Mutating a nanobody against an Anaerotignum integrase

The target is a site-specific integrase from Anaerotignum sp., possibly a single domain of it: MKEIRLTAESINTFLQKKTEDGNKPETITEYRRILLALRKWMLPDTALQKETLQQWKIYMQSEGILAVRTINRRLTAVNQFLDFAGERNWQVSCIRLEEKQF

The starting binder is a 125-residue nanobody: QVQLQESGGGLVQAGGSLRLSCAASGRTASIITTGWFRKAPGKEREFVAAINRYLNREYYADSVKGRFAFSRDNAKNTVYLQMNSLKPEDTAVYYCVAVKRPPDDIYDPSDYDYWGQGTQVTVSS

Residues are numbered straight along each chain, with no antibody numbering scheme. The structures and binding effects that follow all come from computation rather than measurement.

The site is a pair of helical stretches on the target, one bearing K40, W41 and M42 and the other running through T52, Q55, I58, Y59 and S62, along with the loop between them and E63 just beyond. At the start, the nanobody's I32 (CDR1), Y54 and L55 (CDR2) and P102 (CDR3) gather around the target's W41. Its R57 forms a salt bridge with the target's D45, and its D104 does the same with the target's K40.

Trial 1 changes L to D at position 55 in CDR2. With this mutation in place, predicted binding falls. The leucine lies against the target's W41, M42 and T52, whereas the aspartate variant has no reliable docked position. A carboxylate is costly to strip of water, and this largely nonpolar patch presumably offers little in return.

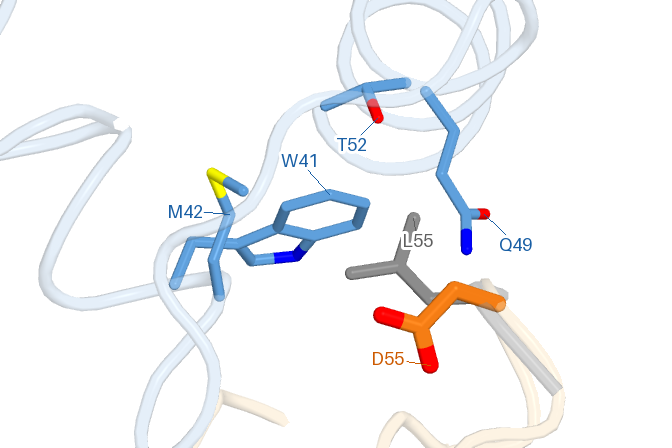
L to D at binder position 55 near the target's W41, M42, Q49 and T52, with the old side chain gray, the new one orange and target residues blue. Throughout, dashed lines are the polar contacts of just the one model drawn; the discussion ignores those that don't recur across predictions.

Trial 2 combines T to I at position 34 in CDR1 with R to E at position 101 in CDR3. Assuming the binder acquires both, the modelled complex will be much more stable. Neither residue at 34 touches the target consistently, nor does R101, but E101 rests against the target's K40. The binder also gains hydrogen bonds from N52 to the target's W41 backbone and from the P102 backbone to K40. It gives up the R57 salt bridge, the Y54 contact with the target's I58 and the packing of P102 on K40.

Replacing a positive charge with a negative one beside a lysine makes electrostatic sense, but I can't divide the credit between mutations made together. Both go forward in the best design so far.

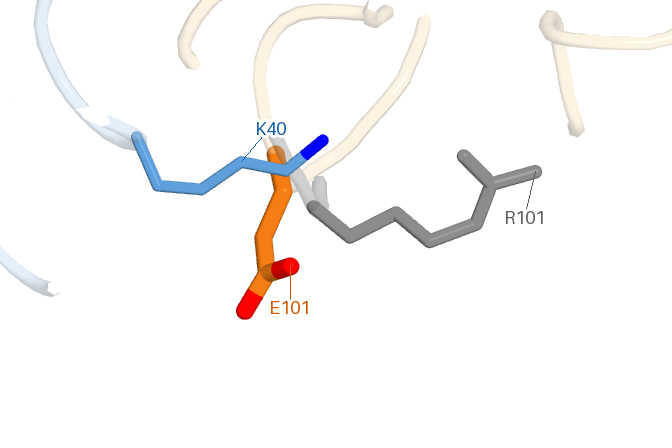
R to E at binder position 101, beside the target's K40.

Trial 3 changes A to S at position 29 in CDR1. By the model's reckoning, this variant is a weaker binder than the best design so far. The alanine only grazes the target's Y59, S62 and E63, while the serine settles against S62. The binder's Y54 gains a hydrogen bond to S62, and its L55 loses touch with the target's Q55. That exchange doesn't clearly explain the loss, and alanine stays.

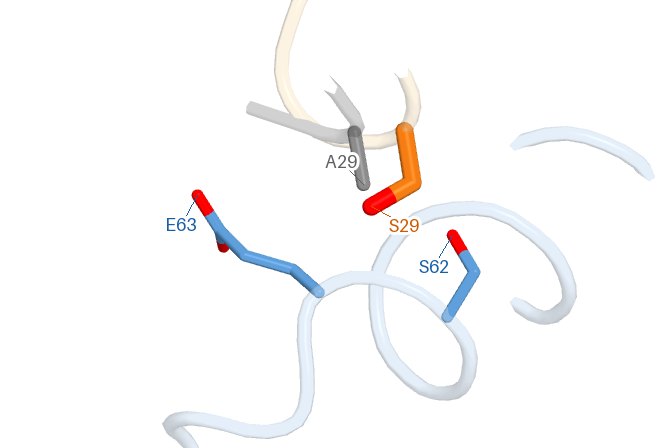
A to S at binder position 29, with the target's S62 and E63.

Trial 4 pairs N to W at position 52 in CDR2 with P to M at position 102 in CDR3. Carrying both, the binder is expected to be far weaker than the best design so far. N52 hydrogen bonds to the target's W41 backbone, and P102 lies on the target's W41 and L43 while its backbone bonds to K40. The variant finds no convincing binding mode. Tryptophan may be too large, or methionine too flexible to replace proline; this trial can't separate them.

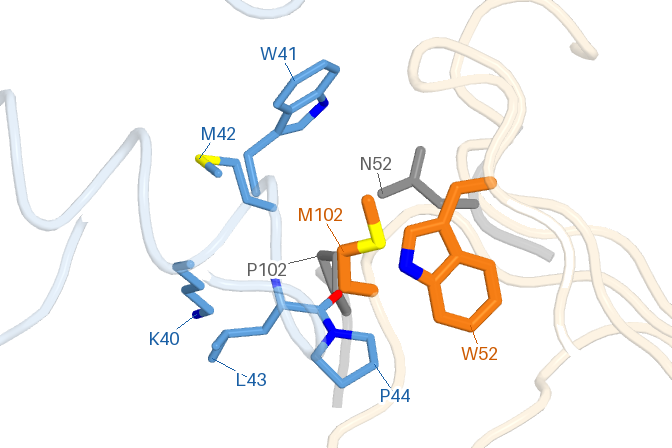
N to W at binder position 52 and P to M at 102, along the target's K40 to P44.

Trial 5 changes Y to A at position 54 in CDR2. Here's my read on it: a large predicted loss in affinity. The tyrosine packs against the target's W41 and Y59, and with alanine there is no dependable pose. Cutting back to a methyl group probably removes a broad surface that seats the binder against these aromatic rings.

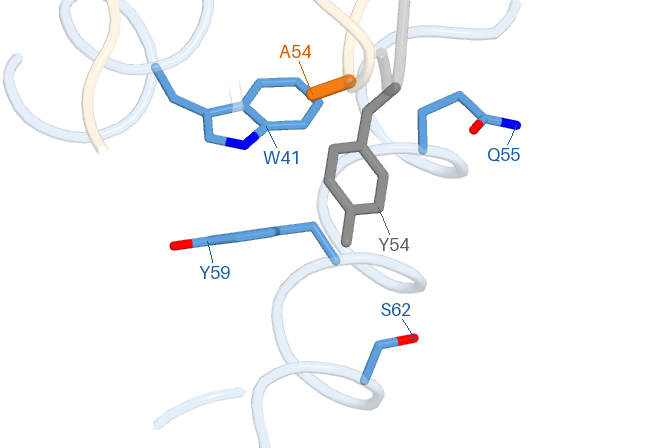
Y to A at binder position 54, with the target's W41, Q55, Y59 and S62.

Trial 6 changes P to L at position 102 alone. With leucine in place, computed binding falls steeply. Where proline meets the target's K40, W41 and L43, the variant cannot be placed with confidence. Leucine is hydrophobic too, so I suspect that proline's compact ring and its restraint on the CDR3 backbone are what count. That would also fit trial 4, whose failure need not be blamed on the tryptophan.

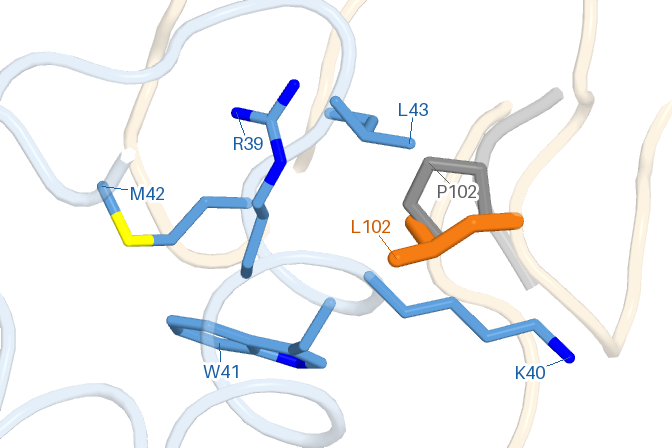
P to L at binder position 102, along the target's R39 to L43.

Trial 7 combines I to F at position 32 in CDR1 with D to T at position 104 in CDR3. Assuming the binder takes both, the complex is predicted to be far less stable. I32 packs on the target's W41 and Y59, and D104 pairs with the target's K40; the variant has no settled pose. Phenylalanine may crowd the target's rings, and threonine cannot make a salt bridge. Either or both could be responsible.

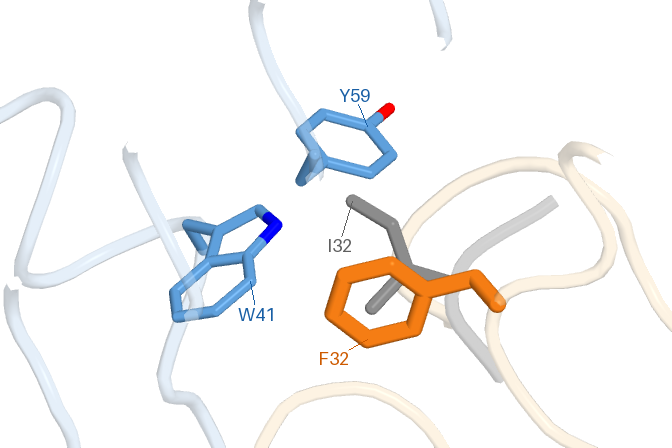
I to F at binder position 32, beside the target's W41 and Y59.

Trial 8 changes I to L at position 32. By the model's reckoning, the leucine variant is a stronger binder than the best design so far. Leucine keeps the contact with the target's W41 but lets go of its Y59. Meanwhile the binder's S30 reaches the target's E63, and its Y54 spreads onto the target's Q55 and I58. In CDR3, E101 leaves the target's K40, and P102 loses its hydrogen bond to K40 and its contact with L43.

The two side chains are the same size, so moving the branch point probably lets the binder sit more snugly against the second helix. Evidently the E101 contact is dispensable. L32 is carried forward.

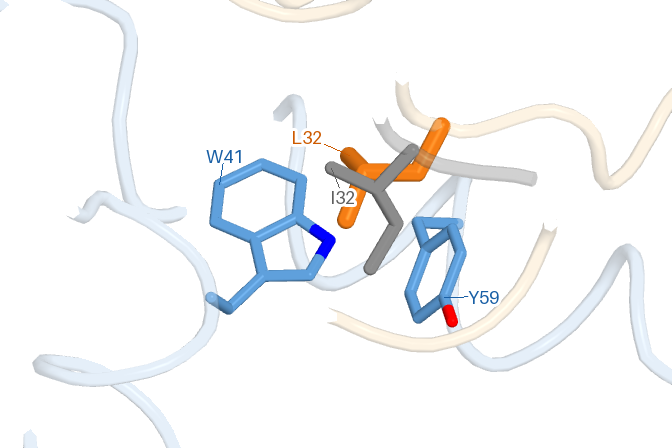
I to L at binder position 32, beside the target's W41 and Y59.

Trial 9 changes A to Y at position 29. Carrying tyrosine, the binder is predicted to be weaker than the best design so far. Alanine merely brushes the target's S62, and tyrosine packs against it. As with serine, fuller contact comes with a poorer result, so the contacts offer no explanation.

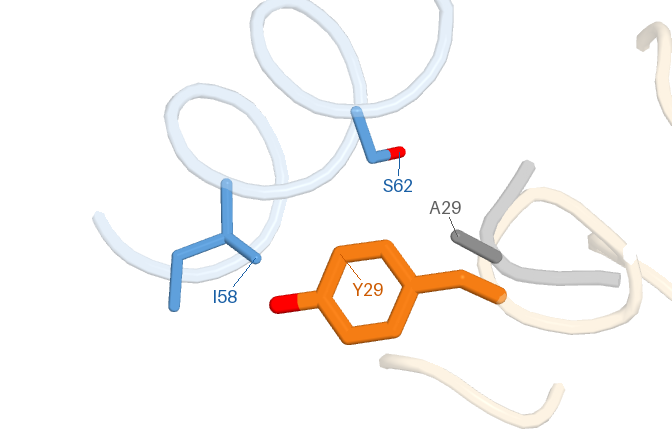
A to Y at binder position 29, with the target's I58 and S62.

Trial 10 pairs Y to R at position 54 with L to A at position 55. My read on this pair is a large drop in expected affinity. Y54 covers the target's W41, Q55, I58 and Y59, and L55 covers its W41, M42, T52 and Q55. The variant yields no trustworthy pose. It puts a charge on a mostly hydrophobic surface and shrinks the neighboring side chain, and either could do harm.

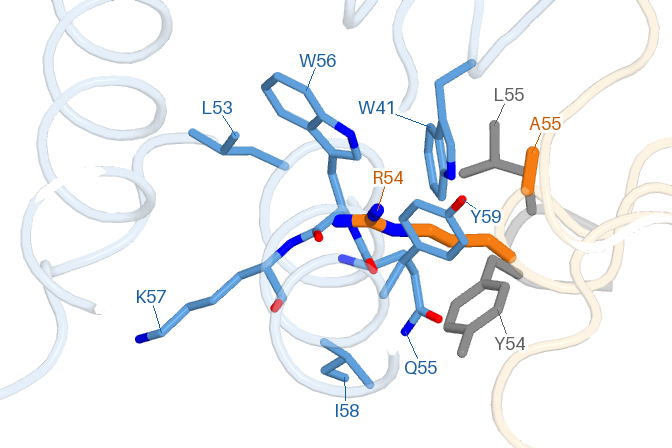
Y to R at binder position 54 and L to A at 55, with target residues including W41, Q55, I58 and Y59.

Trial 11 changes S to L at position 30 in CDR1. With leucine there, modelled binding falls. Serine sits against the target's E63, while leucine loses that contact and only skims S62. A small hydroxyl side chain is plausibly a better neighbor for a glutamate than a bulkier hydrocarbon.

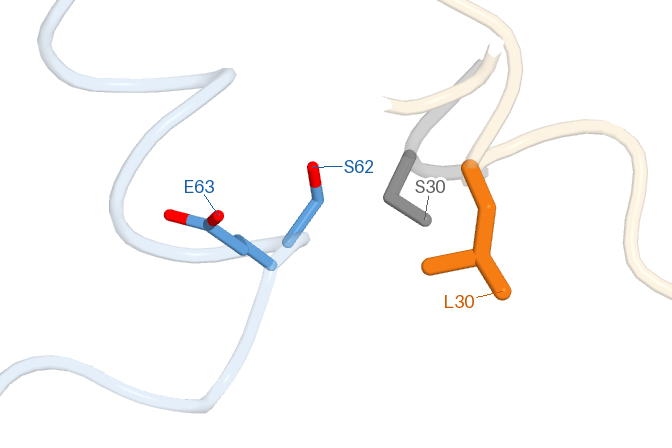
S to L at binder position 30, with the target's S62 and E63.

Trial 12 changes Y to R at position 54 alone. Assuming the binder acquires this arginine, the computed complex will be far less stable. The tyrosine's packing on the target's W41, Q55, I58 and Y59 gives way to an uncertain pose. Arginine can stack on aromatic rings, but here it apparently cannot stand in for one. It is damaging enough by itself that trial 10 says little about alanine at 55.

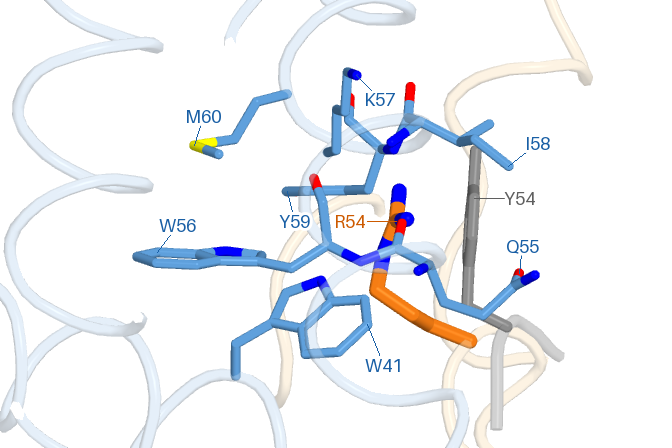
Y to R at binder position 54, with the target's W41 and Q55 to M60.

Trial 13 changes L to Y at position 55. By the model's reckoning, this variant binds far more weakly than the best design so far. Leucine fits among the target's W41, M42, T52 and Q55, and with tyrosine no clear pose emerges. Taken with the aspartate result, this suggests a recess that needs a nonpolar side chain of limited size.

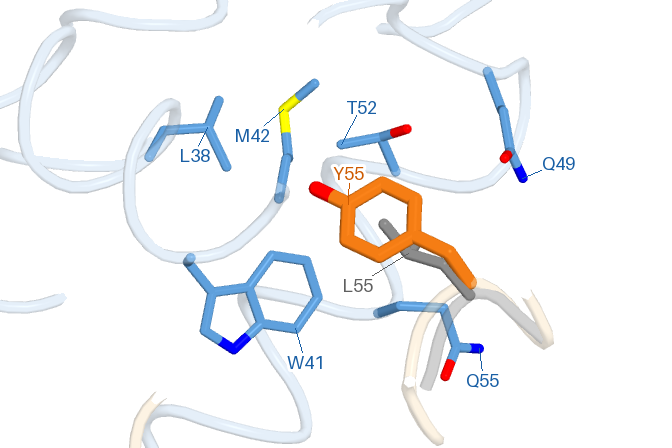
L to Y at binder position 55, with target residues including W41, M42, T52 and Q55.

Trial 14 changes Y to L at position 54. Carrying leucine, the binder is expected to be much weaker than the best design so far. Again the tyrosine's hold on the target's W41, Q55, I58 and Y59 is replaced by no reliable arrangement. Since alanine, arginine and leucine all fare badly, I infer that the broad, flat ring matters beyond simple hydrophobicity.

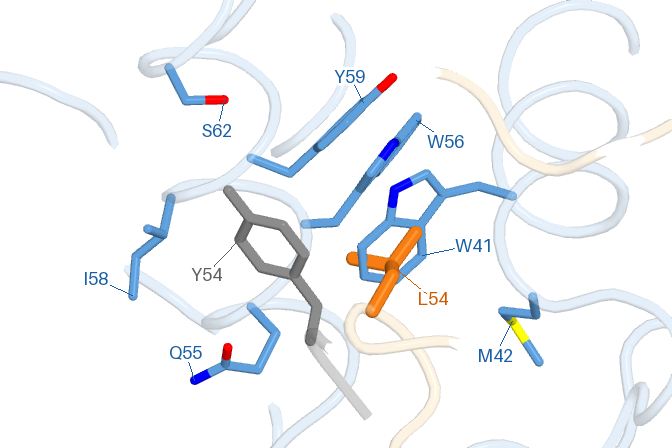
Y to L at binder position 54, with target residues including W41, Q55, I58 and Y59.

Trial 15 changes S to Y at position 30. Here I read a large loss in predicted affinity. Both residues pack against the target's E63, so the contacts don't account for it. Tyrosine keeps a hydroxyl yet shares leucine's poor showing, which points tentatively to bulk as the problem.

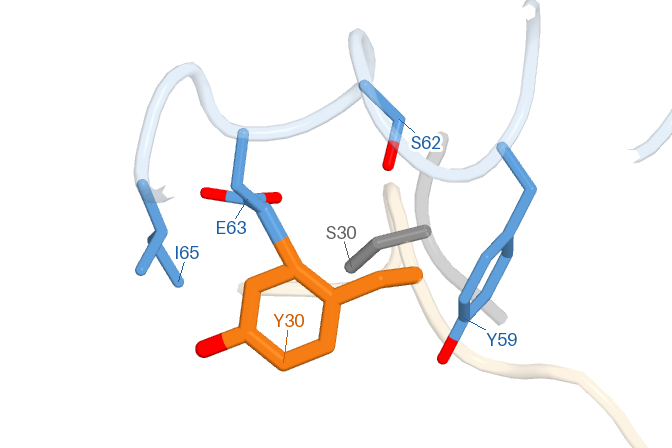
S to Y at binder position 30, with the target's Y59, S62, E63 and I65.

Trial 16 changes N to H at position 52. With histidine in place, predicted binding rises. It keeps the asparagine's hydrogen bond to the target's W41 backbone and adds packing on W41 and M42. The binder's L32 now reaches the target's Y59, and the binder's own Y59 touches the target's D45, although L55 slips off the target's Q55. The imidazole seems to supply the same polar link with extra surface, without the bulk of tryptophan. H52 is kept.

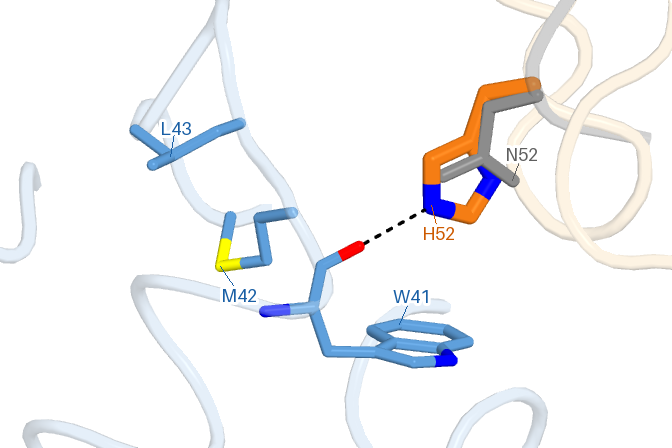
N to H at binder position 52, with the target's W41, M42 and L43.

That makes the trial 16 variant the best overall, carrying I to L at 32, T to I at 34, N to H at 52 and R to E at 101. It is predicted to bind far better than the starting nanobody, with a confidently modelled interface.

Its sequence is: QVQLQESGGGLVQAGGSLRLSCAASGRTASILTIGWFRKAPGKEREFVAAIHRYLNREYYADSVKGRFAFSRDNAKNTVYLQMNSLKPEDTAVYYCVAVKEPPDDIYDPSDYDYWGQGTQVTVSS

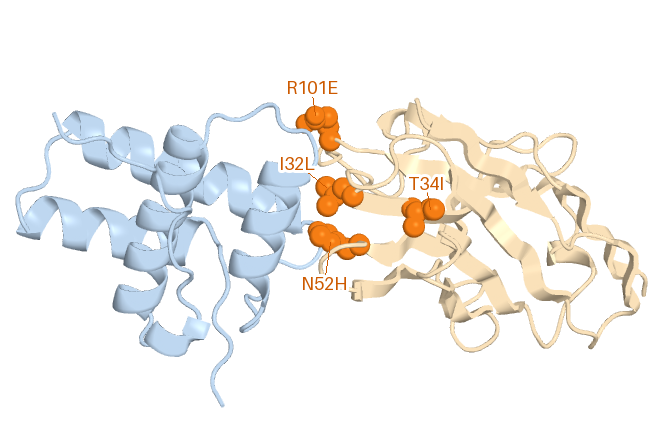
The final complex, with the target pale blue, the binder pale orange and the side chains that differ from the start as orange spheres.

What the predictions favor on this target is a close, shape-matched grip around its W41. On the binder, that means leucine at 32, an aromatic tyrosine at 54 lying along the second helix, a medium-sized aliphatic leucine at 55 toward the target's M42 and T52, and proline at 102. Position 52 does best with histidine, which can both pack and hydrogen bond to the target's backbone. I34 and E101 help as a pair, though neither makes a steady contact in the final complex.

Polar contacts surround that core. The binder's R57 pairs with the target's D45 and hydrogen bonds to its loop, D104 pairs with the target's K40, and K100 and S30 engage the target's E63. The binder's Y59 and I106 rest on the target's P44. Apart from S30, none of these is tested on its own, so their importance is less certain.

The predictions argue against charge or extra bulk at binder position 55, giving up the ring at 54 or the proline at 102, and enlarging the small residues at 29 and 30. In this tightly fitted site, the single mutations that help are modest changes of shape that preserve the existing chemistry.